Target, 7,8-dihydroneopterin aldolase: MIVKQSKILLNNLRFHAFHGVLPQERVVGNDYVVSLDIACDLAKAMQSDDVGDTLNYAEVYQVVAAEMNEPCNLLEFLAGRMGSRLLETFPQIDELTLRIVKHNPPMGADCDGAGVEVHLINDKTELQTSVLS

Starting nanobody, numbered sequentially along the chain: QVQLQESGGGLVQAGGSLRLSCTTSGFTDRILVDSWFRQAPGEEREFVGAINWSDGSTDYADSVKGRFTISRDNAKNTFYLQMNSLKTEDTAVYYCARAGIDSTYRYKLVWGQGTQVTVSS

A model of the two together, with the target as the first chain:
Amino acid sequence: MIVKQSKILLNNLRFHAFHGVLPQERVVGNDYVVSLDIACDLAKAMQSDDVGDTLNYAEVYQVVAAEMNEPCNLLEFLAGRMGSRLLETFPQIDELTLRIVKHNPPMGADCDGAGVEVHLINDKTELQTSVLS
Amino acid sequence: QVQLQESGGGLVQAGGSLRLSCTTSGFTDRILVDSWFRQAPGEEREFVGAINWSDGSTDYADSVKGRFTISRDNAKNTFYLQMNSLKTEDTAVYYCARAGIDSTYRYKLVWGQGTQVTVSS
Repeated sequence: MIVKQSKILLNNLRFHAFHGVLPQERVVGNDYVVSLDIACDLAKAMQSDDVGDTLNYAEVYQVVAAEMNEPCNLLEFLAGRMGSRLLETFPQIDELTLRIVKHNPPMGADCDGAGVEVHLINDKTELQTSVLS
Repeated sequence: QVQLQESGGGLVQAGGSLRLSCTTSGFTDRILVDSWFRQAPGEEREFVGAINWSDGSTDYADSVKGRFTISRDNAKNTFYLQMNSLKTEDTAVYYCARAGIDSTYRYKLVWGQGTQVTVSS
């Protein structure tokens, strides 16, 4: 058996958060749903049944939660910042689809929500180590 | 340890005006929004209005639009709620609140103690 593609899914993580450009959004907040499709190699964990051979969902969630707790103006910016932080924190992620939806947005439309979705490829850009001390 | 203290509440006749003040003390690394809320007996605390720190833009609940105005005086560490054309349904405890980000990049909403506004007919 050859695993061609594998993903870890975090579906519909729910937050109350304070992103947005409107002052009311920053003090009353909005409900958000964040979903992640994380492409990473699961073949080893599929064979070993060892928790050390897979991506830790709880650690992924903590990064997402930290990003949701730092307000910003635009969902596009939040998606970029969150995606960048996830790929830096978890180098084993090959690709990431990140969806962020604001429910009941203050836009006058009768909708369940509005949001952004980005598909990111981990290019493994390395930070040059410098001798500072 | 930012602290907020409301003042200027009291009894006023319907159709009258009142100005609330919120004096802030202590430090907030990055201030996002200064705001006012109110709570009548037996009701949930409701949003009244807010002013964005960075650009001064304001936002108000529909029930107070055109009657209430938020302003700030950064030199005095104080922001205000000017309430005009007061109605009996404006009777409530009014709270100021500051939204900010602390030095660990975490969102924080800090509340004042509240001041009573009573509008008599």

All structures and binding outcomes here are computational predictions, not measurements.

Design 1 made the mutation Ile101→Trp in the nanobody's CDR3, where isoleucine had rested against the target's Pro71. Predicted affinity was far lower than for the starting sequence, which remained the current lead. No reliable binding mode emerged, perhaps because the indole was too large for the space beside that proline.

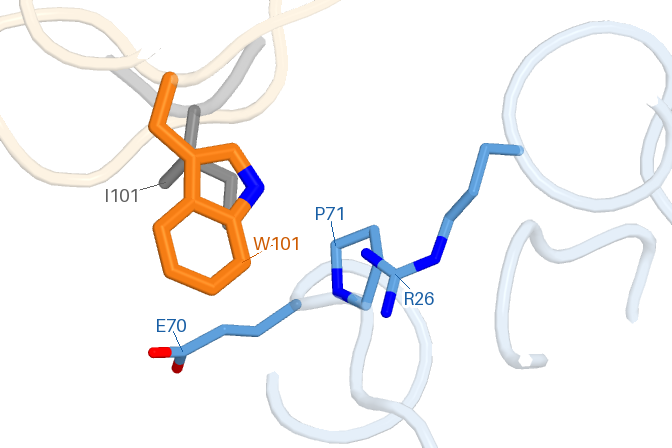
Ile101→Trp near target Arg26, Glu70 and Pro71, with the old side chain gray, the new one orange and target residues blue. Dashes in these pictures mark polar contacts in a single prediction; the text follows the consensus of the predictions, so the two can differ.

Design 2 carried Tyr107→Thr. This CDR3 tyrosine had packed against target Phe18 and Pro71 and hydrogen-bonded to the backbone of target Arg26, while its main chain paired with that of target Asn69. The variant was a much poorer predicted binder. Its position on the target was uncertain, and threonine probably lacked the reach to replace the ring and its hydroxyl.

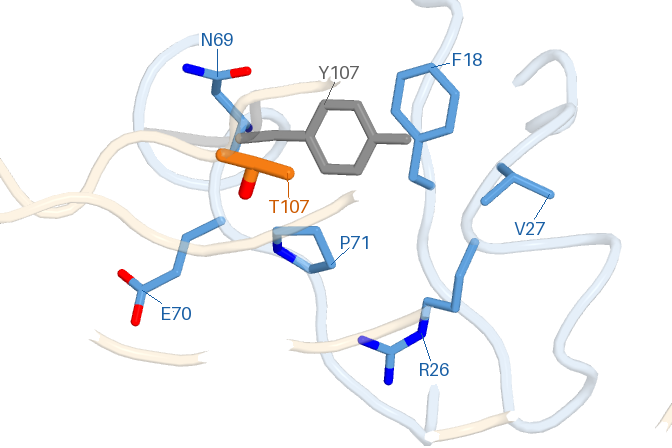
Tyr107→Thr, laid onto the earlier pose, near target Phe18, Arg26, Asn69 and Pro71.

Design 3 introduced Arg106→Ala in CDR3, where arginine had only grazed target Asn69. The mutation was predicted to be advantageous, and this design became the current lead. Alanine made equally marginal contact, so the interface offered no clear explanation.

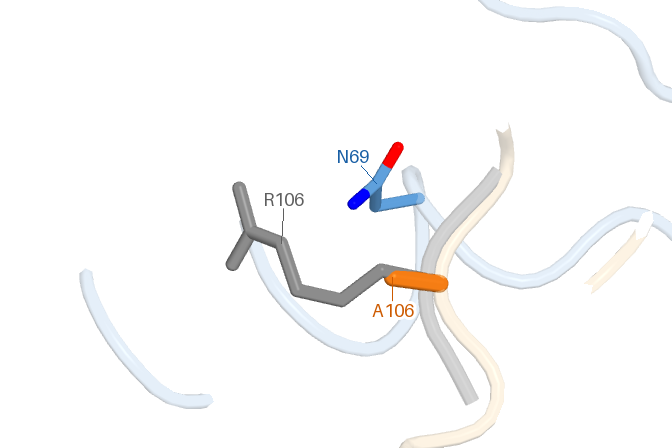
Arg106→Ala beside target Asn69.

Design 4 added Ser54→Asp at a CDR2 position that had no consistent contact with the target. It was predicted to bind more tightly and took over as the current lead. Asp54 formed a salt bridge with target Arg26. Nearby, the binder's Asn52 gained hydrogen bonds to target Arg26 and the Val21 backbone, plus packing against Pro23. Pairing the charges probably helped settle CDR2 against the target.

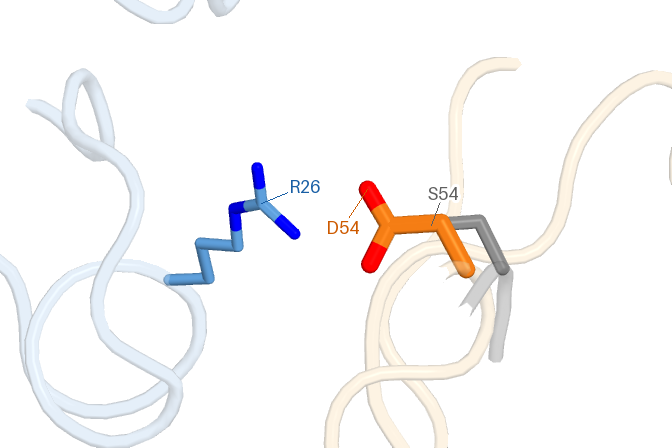
Ser54→Asp beside target Arg26.

In design 5, Ala99→Tyr replaced a CDR3 alanine that had lightly brushed target Arg26 and Val27. The change was computed to be highly unfavorable. No well-defined complex resulted, suggesting too little room for an aromatic ring beside the target helix.

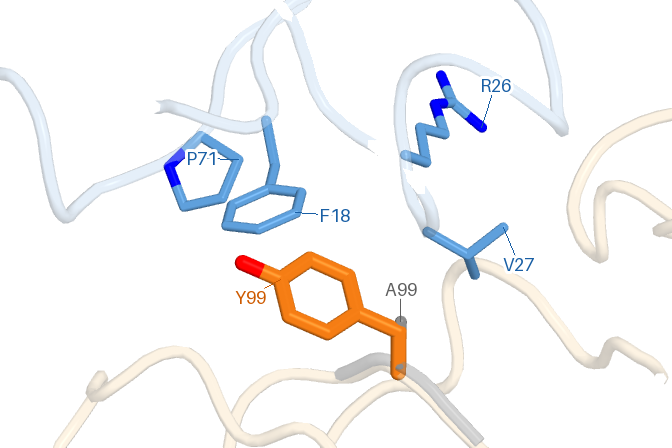
Ala99→Tyr, laid onto the earlier pose, near target Phe18, Arg26, Val27 and Pro71.

Design 6 tried Tyr107→Leu. In the current lead, the tyrosine lay against target Phe18, Arg26 and Pro71 and retained its hydrogen bonds to the target backbone. Predicted affinity was much lower, and the binder could not be placed with confidence. Leucine is hydrophobic but has neither a flat ring nor a hydroxyl, so hydrophobicity alone seemed insufficient.

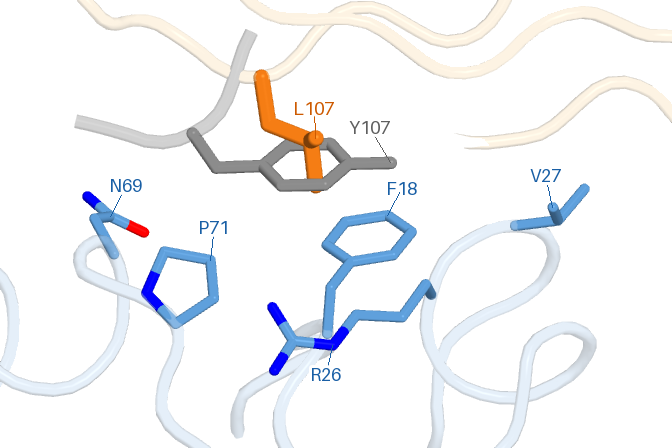
Tyr107→Leu among target Phe18, Arg26, Asn69 and Pro71.

Design 7 combined Ala50→Phe/Ser57→Met in CDR2. The alanine had packed against target Pro23, which the serine had only skimmed. The pair was predicted to be severely damaging and left no dependable binding mode. Phenylalanine may have crowded the target helix, although this design could not separate the two mutations.

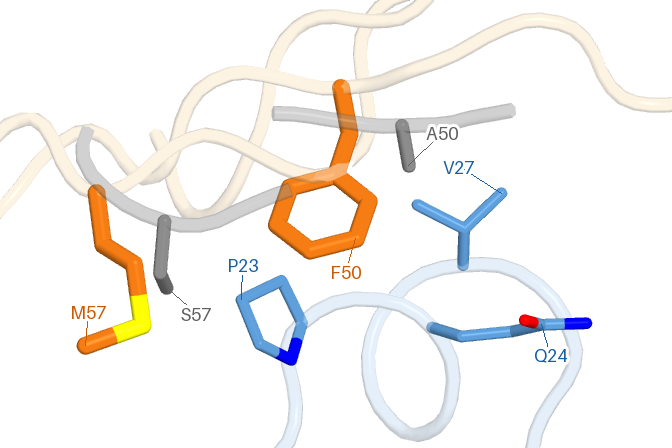
Ala50→Phe/Ser57→Met near target Pro23, Gln24 and Val27.

Design 8 made Asn52→Trp in CDR2. The asparagine had sat against target Pro23 and Arg26, hydrogen-bonding to Arg26 and the Val21 backbone. This variant was predicted to bind far more weakly than the current lead. Its pose was unresolved, plausibly because a bulky indole could not reproduce the small amide's polar contacts.

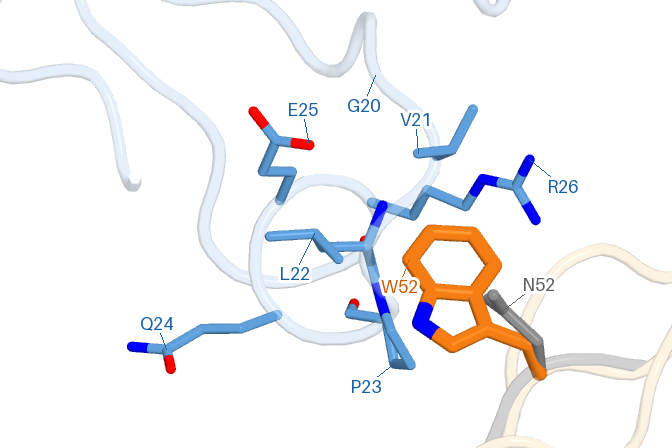
Asn52→Trp, laid onto the earlier pose, near target Val21, Pro23 and Arg26.

Design 9 used Tyr107→Arg, replacing the residue that linked target Phe18, Arg26, Asn69 and Pro71. It was a poorer predicted binder than the current lead. Arginine kept the packing against Phe18 and Pro71, and the binder's Leu32 gained contact with target Arg26, but position 107 lost its hydrogen bonds and its own Arg26 packing. A long side chain with a planar tip may have partly imitated tyrosine, making the loss milder than with threonine or leucine.

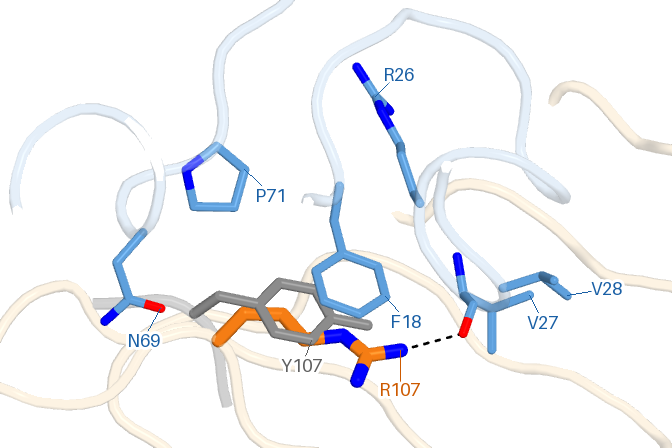
Tyr107→Arg among target Phe18, Arg26, Asn69 and Pro71.

Design 10 put an acid in place of the same packed, hydrogen-bonded ring, with Tyr107→Glu. The mutation was computed to be strongly unfavorable, and no credible complex was obtained. A carboxylate was probably ill suited to the nonpolar faces of target Phe18 and Pro71.

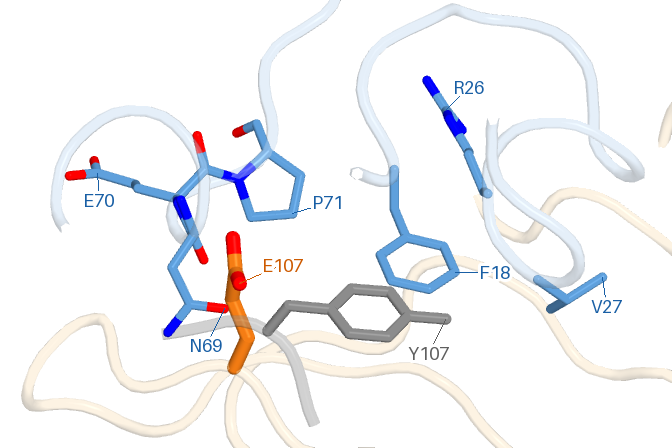
Tyr107→Glu, laid onto the earlier pose, near target Phe18, Arg26, Glu70 and Pro71.

Design 11 paired Val33→Ala/Ser57→Asp. The CDR1 valine had packed against target Pro23, Arg26 and Val27, while the CDR2 serine had scarcely reached Pro23. Predicted affinity was higher, and both mutations joined Ala106 and Asp54 in the current lead. Ala33 only grazed target Arg26 and Val27, but Asp57 now packed against Pro23, and the binder's Ala50 reached Val27. A smaller residue at 33 may have let the target helix sit closer to CDR2, though neither mutation was tested alone.

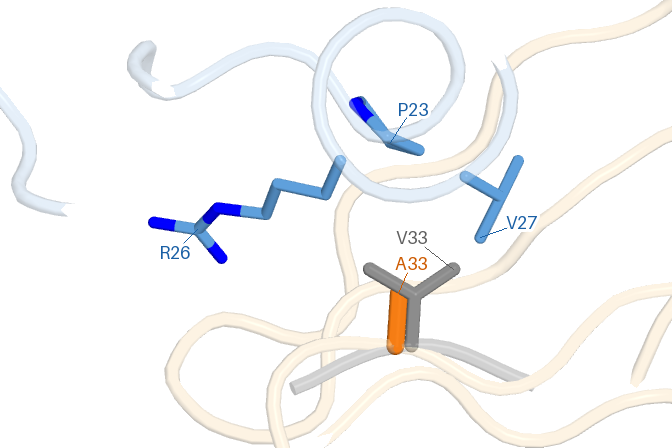
Val33→Ala facing target Pro23, Arg26 and Val27.

Design 12 made Ala33→Trp, where alanine had been in faint contact with target Arg26 and Val27. The result was a far poorer predicted binder. Tryptophan lay against target Leu22 and Pro23, with the nanobody in a different pose, which suggested that the earlier arrangement could not accommodate it.

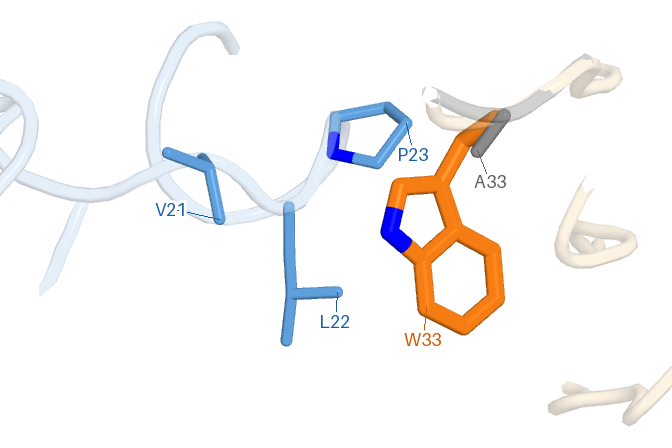
Ala33→Trp near target Val21, Leu22 and Pro23, with the old binder laid onto the new pose.

Design 13 introduced Tyr107→Val, at a tyrosine still engaging target Phe18, Arg26, Asn69 and Pro71. Predicted affinity was far lower than for the current lead. Valine touched Phe18 and Pro71 but lost the Arg26 packing and the hydrogen bonds. Target Val27 traded the binder's Phe47 and Ala50 for Ala99 and Leu109, and the binder's Leu32 left target Pro71. The short side chain apparently let the wider interface slip.

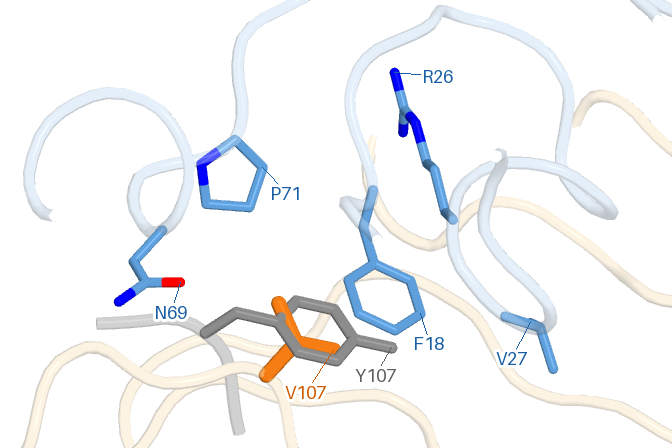
Tyr107→Val among target Phe18, Arg26, Val27 and Pro71.

In design 14, Leu109→Tyr changed a CDR3 leucine that had only just reached target Val27. The variant was predicted to bind more weakly. Tyr109 packed against Val27, but the binder's Phe37 lost that contact, and its Tyr107 no longer packed against target Arg26. The new ring seemed to gain its contact at the expense of established ones.

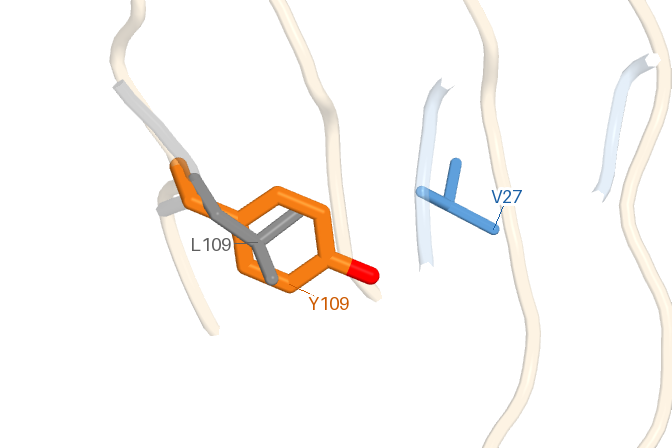
Leu109→Tyr beside target Val27.

Design 15 carried Ile101→Thr, at the CDR3 residue resting on target Pro71. The mutation was predicted to be tolerated, with essentially no change, and the current lead kept isoleucine. Threonine maintained the Pro71 contact. Taken with the tryptophan result, this suggested that a compact shape mattered more here than strict hydrophobicity.

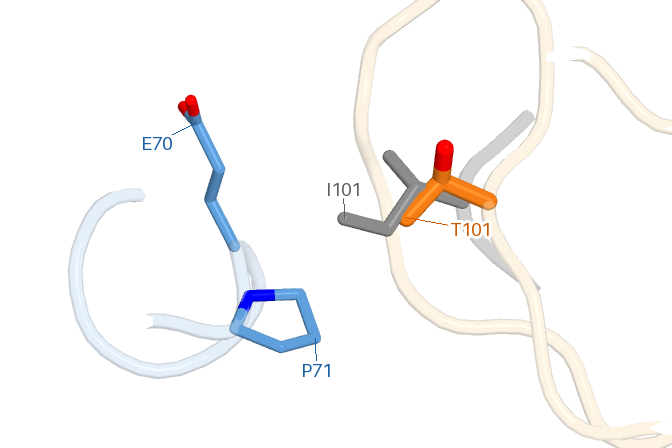
Ile101→Thr beside target Glu70 and Pro71.

Design 16 made Asp57→Met in CDR2, where aspartate had packed against target Pro23. Predicted affinity was about the same, and Asp57 stayed in the current lead. Methionine also lay against Pro23, so the negative charge appeared dispensable. This made Phe50 the likelier cause of the loss in design 7, although the surrounding sequence differed.

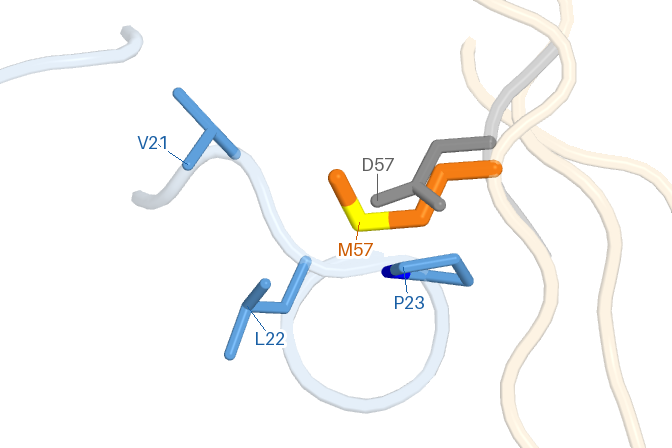
Asp57→Met near target Val21, Leu22 and Pro23.

Design 17 tried Ser35→Asn in CDR1, where serine had sat against target Val27. The change was predicted to be very damaging. No trustworthy pose was found, possibly because the larger, polar amide fitted poorly against the valine's methyl groups.

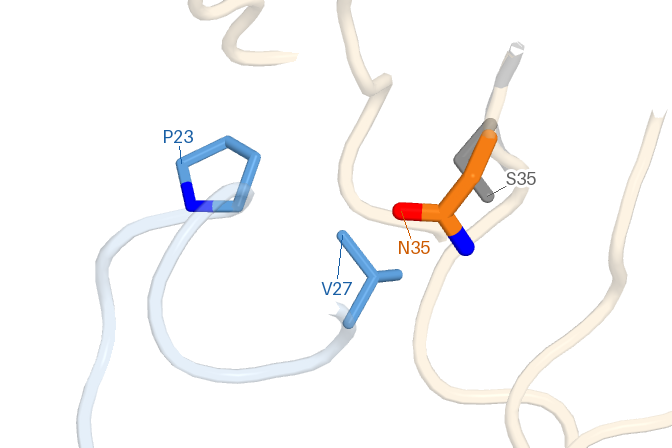
Ser35→Asn, laid onto the earlier pose, near target Pro23 and Val27.

The best of the series was design 11, which carried Val33→Ala/Ser54→Asp/Ser57→Asp/Arg106→Ala. It was a far better predicted binder than the starting nanobody, and its interface was modelled with confidence.

Its sequence: QVQLQESGGGLVQAGGSLRLSCTTSGFTDRILADSWFRQAPGEEREFVGAINWDDGDTDYADSVKGRFTISRDNAKNTFYLQMNSLKTEDTAVYYCARAGIDSTYAYKLVWGQGTQVTVSS

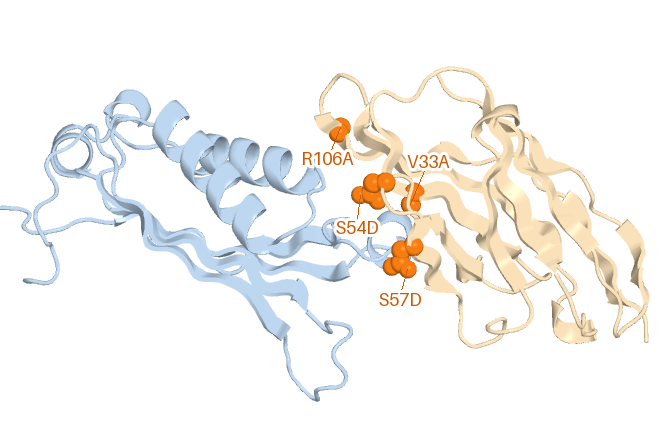
The final complex, with the target pale blue, the binder pale orange and side chains that differ from the start shown as orange spheres.

The predictions favored a binder that held both the target's helical stretch from Pro23 to Val28 and the loop surface formed by Phe18 and Asn69 to Pro71. The binder's Tyr107 bridged the two through aromatic packing and hydrogen bonds, and every replacement tried lowered predicted affinity. Target Arg26 was well served by an acid at binder position 54 and a small amide at 52. In the framework, Phe37 and Phe47 covered target Val27 and Val28, while the binder's Leu32, Asp59 and Tyr105 added further contacts, though none of these was varied.

Against the helix, the predictions favored small side chains at binder positions 33, 35, 99 and probably 50. They preferred leucine to tyrosine at 109 and, for no evident structural reason, alanine to arginine at 106. Position 57 accepted aspartate or methionine, and 101 accepted isoleucine or threonine. The main things to avoid were replacing Tyr107 and adding bulk within the interface, since every design that introduced a large aromatic residue was predicted to bind more weakly, even when the ring made new contacts.